# Substitutions in a minibinder against YdgT

The target is the transcription modulator YdgT from Klebsiella pneumoniae.

Target sequence: MTVLDYLLKFRKISSLESLEKLFDHLNYSLTDTQELVNMYRAADHRRAELVSGGKLFDVGQVPKSVWRFVQ

Starting binder: QDETEIIVKIIKKFKEIIKKEIKQNKNPNIEDLIKAVKEYFEKYLEDGKPPGEFKFILRKMLEKIVKKVFKEKKEKKS

Backbone model:
Amino acid sequence: MTVLDYLLKFRKISSLESLEKLFDHLNYSLTDTQELVNMYRAADHRRAELVSGGKLFDVGQVPKSVWRFVQ
Amino acid sequence: QDETEIIVKIIKKFKEIIKKEIKQNKNPNIEDLIKAVKEYFEKYLEDGKPPGEFKFILRKMLEKIVKKVFKEKKEKKS
């Protein structure tokens, strides 16, 4: 699955709490390094969207200033 | 220029460094493994202003690798 494929899965979620549950599940179940990286990138992207009031950004278009609020 | 490809390459380096450390160091602890990786990693994030995406991803992946390696080392201790 691509970064976008994982992002679309995460975009069904509207709270950080629910996002972290799905992230933890995938983090435990995935074993392939590229799948994990794609999933991690999508999760971080969705975290950035959620801390921006749910504003949607295209992949690679999250403003640099937003990343300081993503932990 | 594929950011996933860059990240995957760095993660493969994490695994290589950790495996080397374990083979060369009879009794590494978690801090030793993290230190070895951080010294290599620092060159890519030296500025302190990387995209937050890279920094967070690399930390989480490092933690996952170290935990897994430590678990496997415990089981092989016999």

Every structure and effect described here is a computed prediction, not a measurement.

## E3K, I7V, I57F

The mutant with E3K, I7V and I57F should bind less avidly than the starting design, which remains the incumbent. In the starting binder's helix 1, Glu3 forms a salt bridge with target Arg41, and Ile7 lies against target Val37 and Arg41. Ile57, in helix 3, meets target Tyr40 and Arg41. The mutant cannot be placed reliably, but reversing a charge beside that arginine is one plausible cost.

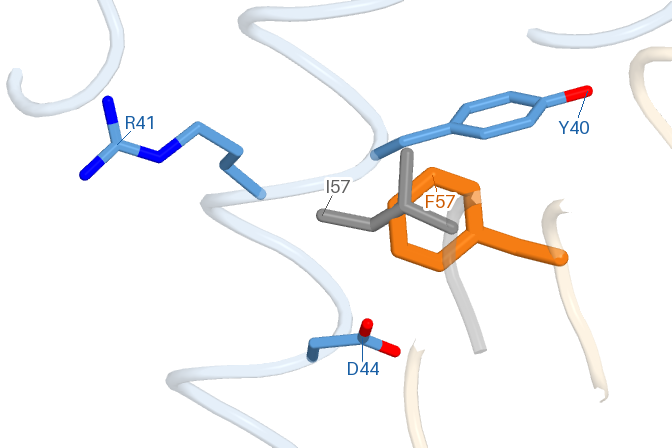
I57F beside target Tyr40, Arg41 and Asp44, with the old side chain gray, the new one orange and target residues blue. The close-ups each come from a single predicted structure, whose polar contacts are dashed; a bond that most other predictions lack is treated as absent in the text.

## I7E, G52A, F56T, I57T

Introducing I7E, G52A, F56T and I57T is predicted to weaken binding. Binder Gly52 has no stable contact to lose, while Phe56 touches target Gln71. No dependable complex emerges for the mutant. A carboxylate at binder position 7 may suit the nonpolar target Val37 poorly, though the effects cannot be separated.

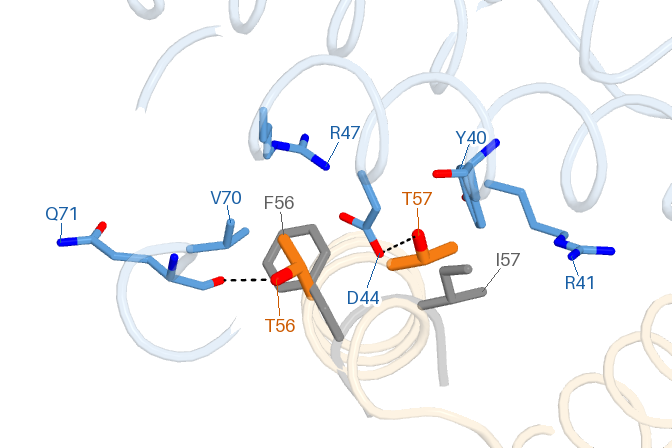
I57T and F56T near target Tyr40, Arg41, Asp44 and Gln71.

## I11V, I57T, K60R

Checked in silico, I11V with I57T and K60R looks like an upgrade and becomes the incumbent. Binder Val11 still touches target Thr33. Thr57 preserves the packing against target Tyr40 and Arg41 and adds a hydrogen bond to target Asp44. Binder Arg60 stays on that tyrosine, gaining a salt bridge to the same aspartate and a hydrogen bond to the backbone of target Gln71. These polar pairings may outweigh its closeness to the positively charged target Arg47.

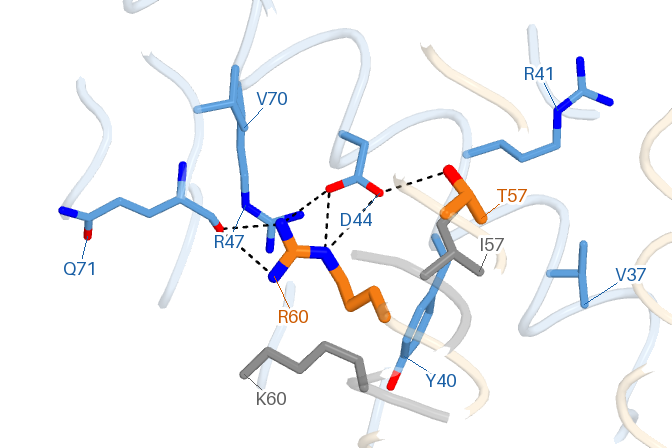
K60R and I57T among target Tyr40, Arg41, Asp44, Arg47 and Gln71.

## D2E, E53S, F56S, M61L

The binder with D2E, E53S, F56S and M61L is expected to bind less tightly than the incumbent. Binder position 2 stays off the interface. Ser53 keeps target Trp67 but loses glutamate's hydrogen bonds to target His45 and the Gly60 backbone. Ser56 trades packing against target Asp44, Trp67 and Val70 for a hydrogen bond to the aspartate. Leu61 reaches only target Tyr40, whereas methionine also covers Leu36 and Val37. Sparser packing along helix 3 probably contributes.

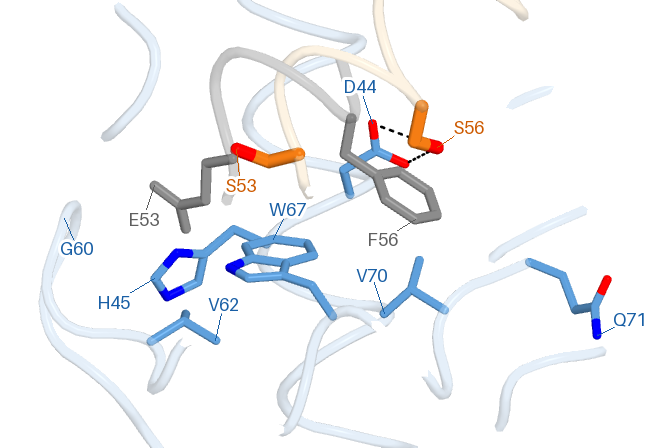
E53S and F56S with target Asp44, His45, Gly60, Trp67 and Val70.

## K12R, E53F, F56Q, R60W

When K12R, E53F, F56Q and R60W enter the incumbent, predicted binding is greatly weakened. The mutant's placement is uncertain, and so is the fate of binder position 12's contact with target Thr33. Tryptophan cannot reproduce the salt bridge from binder Arg60 to target Asp44, and the substitutions at 53 and 56 both alter neighbours of target Trp67.

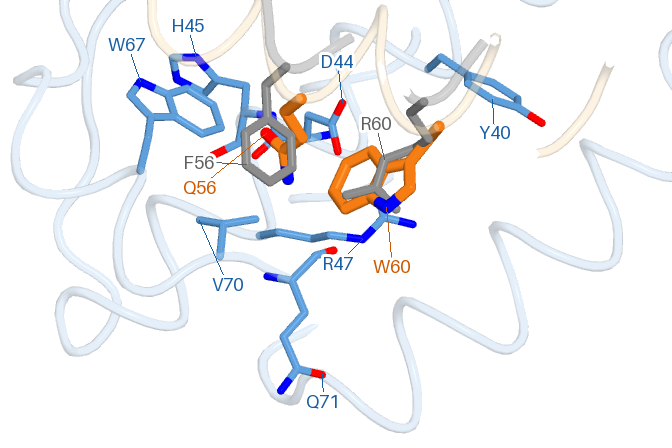
R60W and F56Q overlaid on the incumbent's pose, near target Tyr40, Asp44 and Trp67.

## D2T

In silico, D2T alone looks like a large downgrade. Binder Asp2, at the start of helix 1, has no persistent target partner, and the mutant yields no trustworthy arrangement. The contacts do not explain this result.

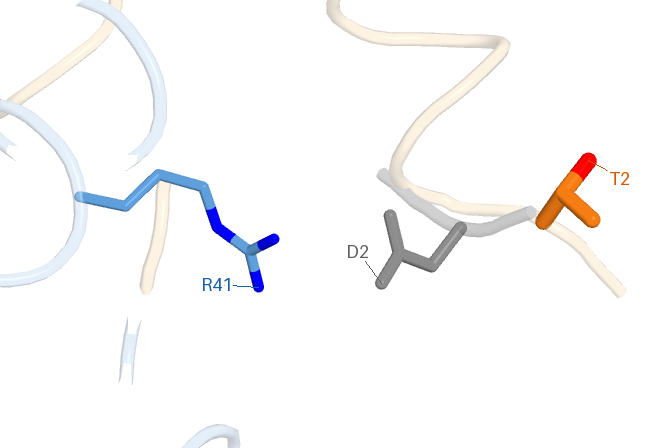
D2T overlaid on the incumbent's pose, with target Arg41.

## F56Y

The F56Y mutant should bind less avidly than the incumbent. Binder Tyr56 keeps target Trp67 but loses phenylalanine's contacts with Asp44 and Val70, while binder Arg60 settles against target Arg47. The added hydroxyl may be too polar or bulky for this spot.

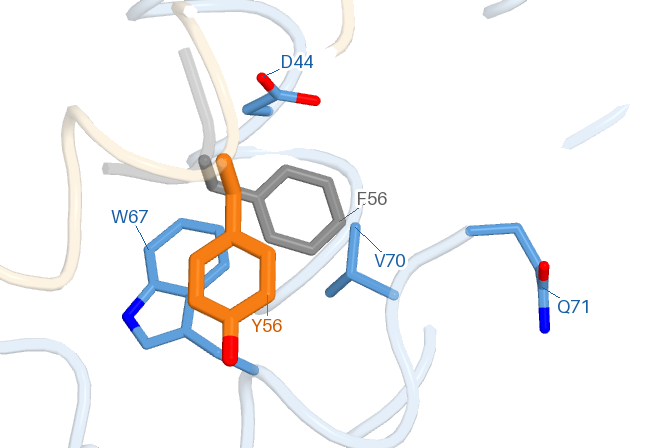
F56Y beside target Asp44, Trp67, Val70 and Gln71.

## D2L, P51W, F56E

Adding D2L, P51W and F56E weakens modelled binding. None of the new side chains holds a contact, so the binder gives up the packing of Phe56 and that of loop residue Pro51 against target Lys64. The whole binder shifts, separating its Thr4 from target Val37 and Asn38, and its Thr57 from target Arg41. Repulsion between binder Glu56 and target Asp44 could contribute.

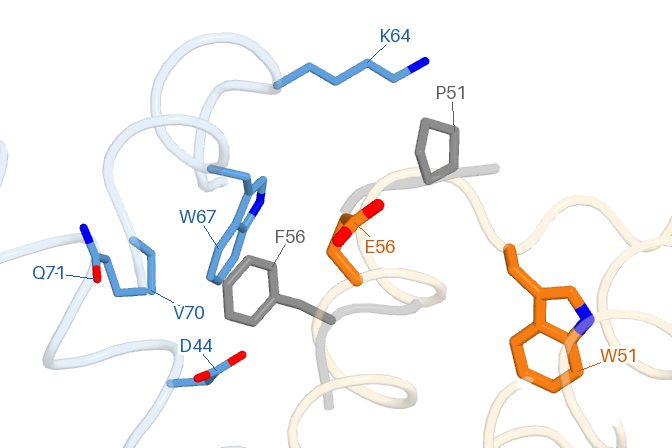
F56E and P51W with target Asp44, Lys64, Trp67 and Val70.

## F56I

By computation, F56I looks like an upgrade, and it is carried forward. Binder Ile56 touches only target Trp67, and binder Arg60 gains packing against target Arg47. Tyrosine produces the same contact changes with the opposite outcome, so these alone cannot explain the gain. A compact, nonpolar side chain may simply fit better beside the tryptophan ring.

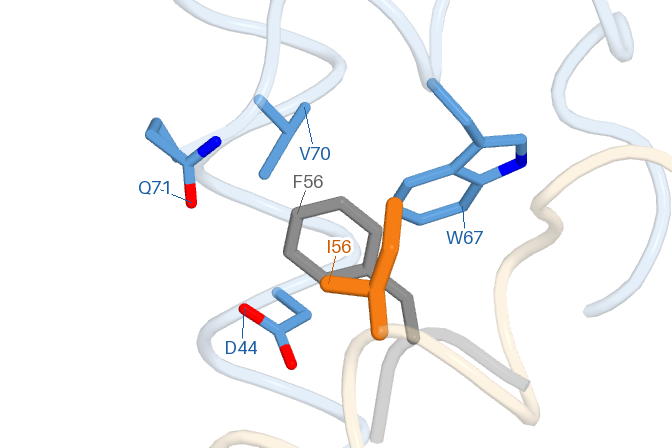
F56I beside target Asp44, Trp67, Val70 and Gln71.

## K64Q

The binder with K64Q is expected to bind about as avidly as the incumbent, which keeps its lysine. In helix 3, Gln64 still rests on target Tyr40 and adds a hydrogen bond to target Asn27, as does binder Lys68. Such bonds may do little more than replace those made with water.

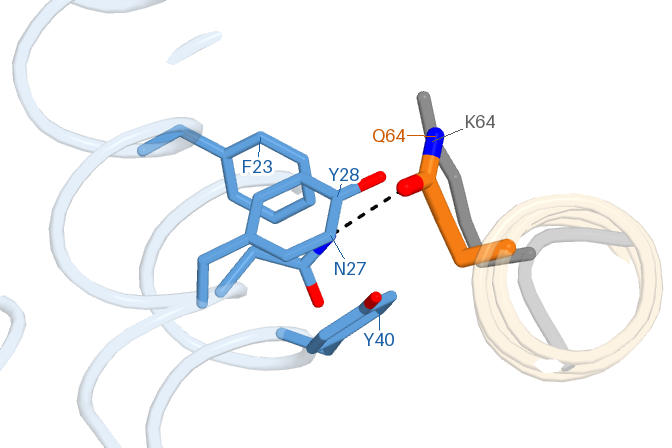
K64Q near target Phe23, Asn27, Tyr28 and Tyr40.

## T57H

When T57H is introduced, predicted binding falls sharply. Binder His57 still hydrogen-bonds to target Asp44 but lacks threonine's packing against Tyr40 and Arg41. Nearby, binder Arg60 leaves target Tyr40 and Arg47, and binder Met61 leaves target Leu36. The hydrogen bond appears insufficient when a larger ring disturbs the surrounding fit.

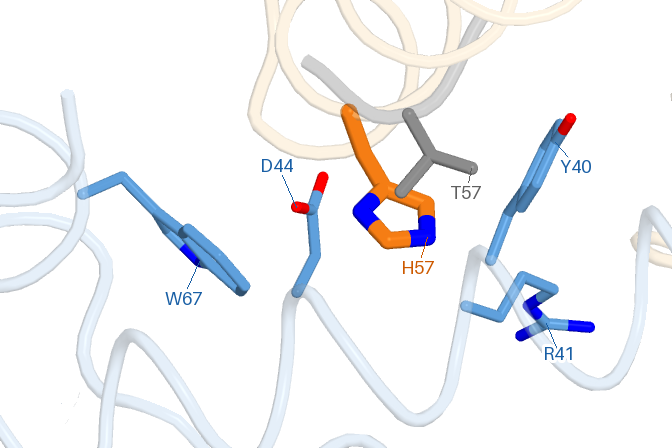
T57H among target Tyr40, Arg41, Asp44 and Trp67.

## T4M, P50L, E53D

Checked in silico, T4M with P50L and E53D looks like a downgrade. Binder Met4 keeps target Val37 but drops threonine's hydrogen bond to target Arg41, which also loses its salt bridge with binder Glu3. In the loop, Leu50 lacks proline's contact with target Lys64, and the shorter Asp53 only grazes target Trp67. Any of these losses could matter.

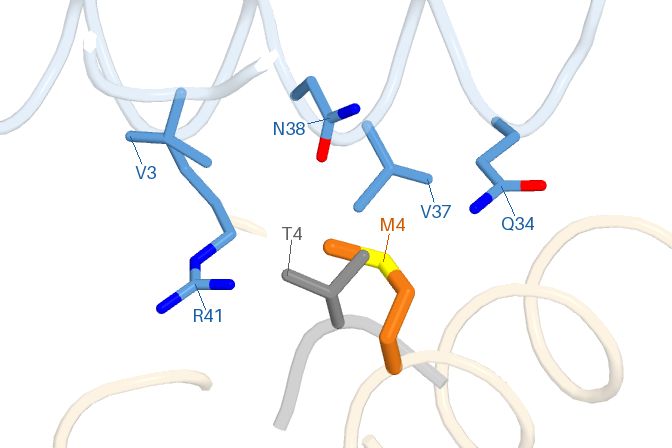
T4M near target Val37, Asn38 and Arg41.

## E53I, T57L, M61W

The mutant carrying E53I, T57L and M61W should bind far less avidly than the incumbent. Its docking is too uncertain to assign contacts. Leucine cannot supply the hydrogen bond from binder Thr57 to target Asp44, and tryptophan may crowd the patch of target Leu36, Val37 and Tyr40 that accommodates the flexible binder Met61.

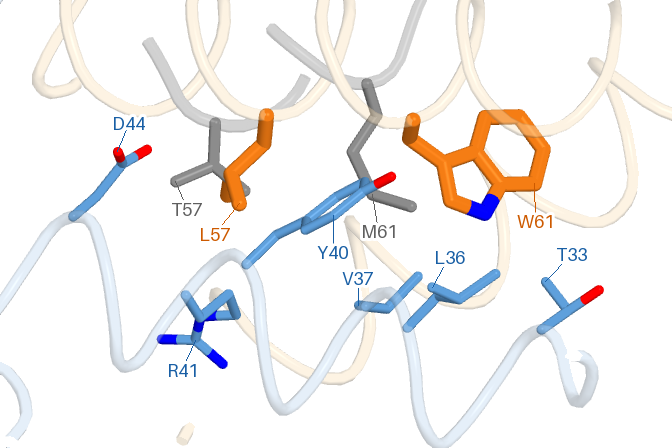
M61W and T57L with target Leu36, Val37, Tyr40, Arg41 and Asp44.

## T4N, P50Y, M61L

Putting T4N, P50Y and M61L into the incumbent weakens computed binding. Binder Asn4 hydrogen-bonds to target Asn38 and Arg41 but leaves Val37. Tyr50 misses target Lys64, and Leu61 again falls short of target Leu36. New hydrogen bonds from binder Lys64 to target Asn27 apparently fail to offset the lost packing.

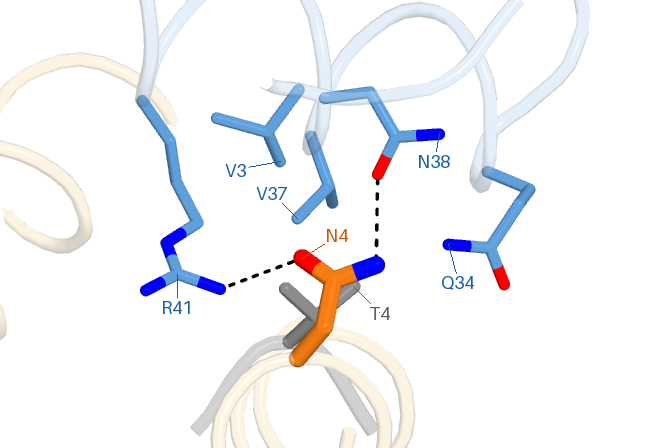
T4N near target Val37, Asn38 and Arg41.

## T4Q, I7L, V11P

Modelled together, T4Q, I7L and V11P look like a severe downgrade. The binder sits differently: its positions 4 and 7 leave target Val37, and Pro11 merely brushes target Asn27 and Tyr40, whereas valine meets Thr33. Proline lacks a backbone amide hydrogen and may distort helix 1.

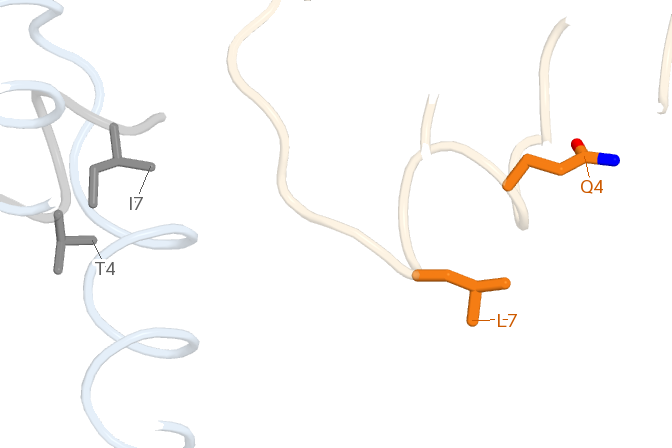
T4Q and I7L, with the incumbent superimposed on the mutant's pose.

## E3D, I7L, K19R, P50M

The binder with E3D, I7L, K19R and P50M is predicted to bind more avidly than the incumbent and replaces it. Binder Leu7 reaches target Arg41 as well as Val37, and binder Phe54 also gains contact with that arginine. Asp3 gives up glutamate's salt bridge to it, Met50 leaves target Lys64, and position 19 stays off the interface. Better packing around the arginine may outweigh these losses, but no substitution can be credited alone.

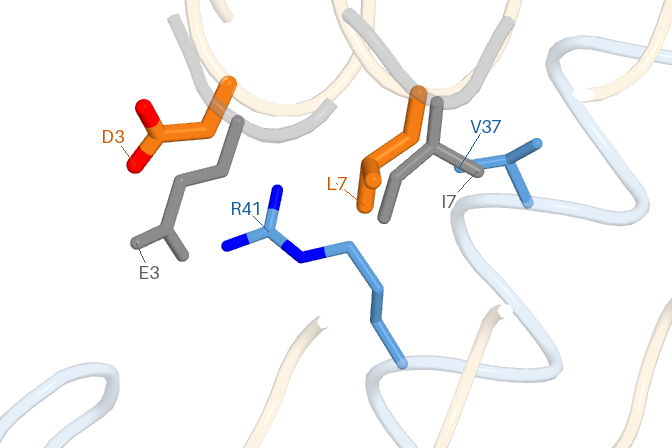
I7L and E3D beside target Val37 and Arg41.

## The resulting design

The best design carries E3D, I7L, I11V, K19R, P50M, F56I, I57T and K60R. It is predicted to bind far better than the start, with a confidently modelled interface.

Final binder: QDDTEILVKIVKKFKEIIRKEIKQNKNPNIEDLIKAVKEYFEKYLEDGKMPGEFKITLRRMLEKIVKKVFKEKKEKKS

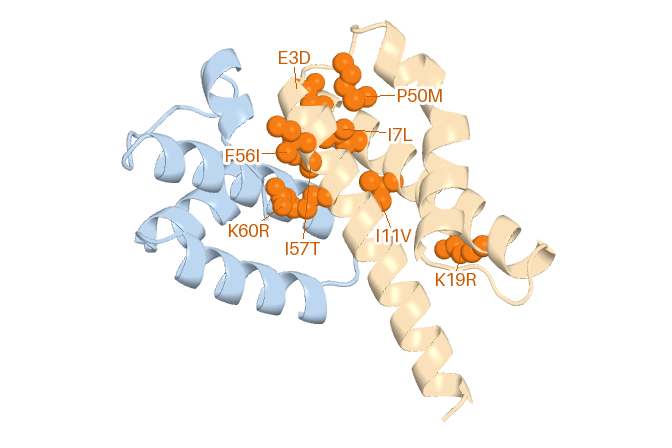
The final complex, with the target pale blue, the binder pale orange and side chains that differ from the start as orange spheres.

## What YdgT wants from a binder

On binder helix 1, the predictions favor aliphatic Leu7, Val8 and Val11 along the target surface formed by Thr33, Gln34, Val37 and Arg41. Binder Thr4 combines packing against target Val37 with hydrogen bonds to Asn38 and Arg41, while binder Lys12 and Lys15 meet target Thr33.

On helix 3, they favor a small hydrogen-bonding Thr57 and a positively charged Arg60, both engaging target Tyr40 and Asp44. Flexible binder Met61 spans target Leu36, Val37 and Tyr40, and binder Glu53 and the compact, nonpolar Ile56 lie against target Trp67.

Single substitutions in the binder argue against histidine at 57, tyrosine at 56 and, for unclear reasons, threonine at 2. Combined ones suggest, less firmly, avoiding proline within helix 1, polar side chains at 56, and replacements for Thr4, Glu53, Arg60 or Met61.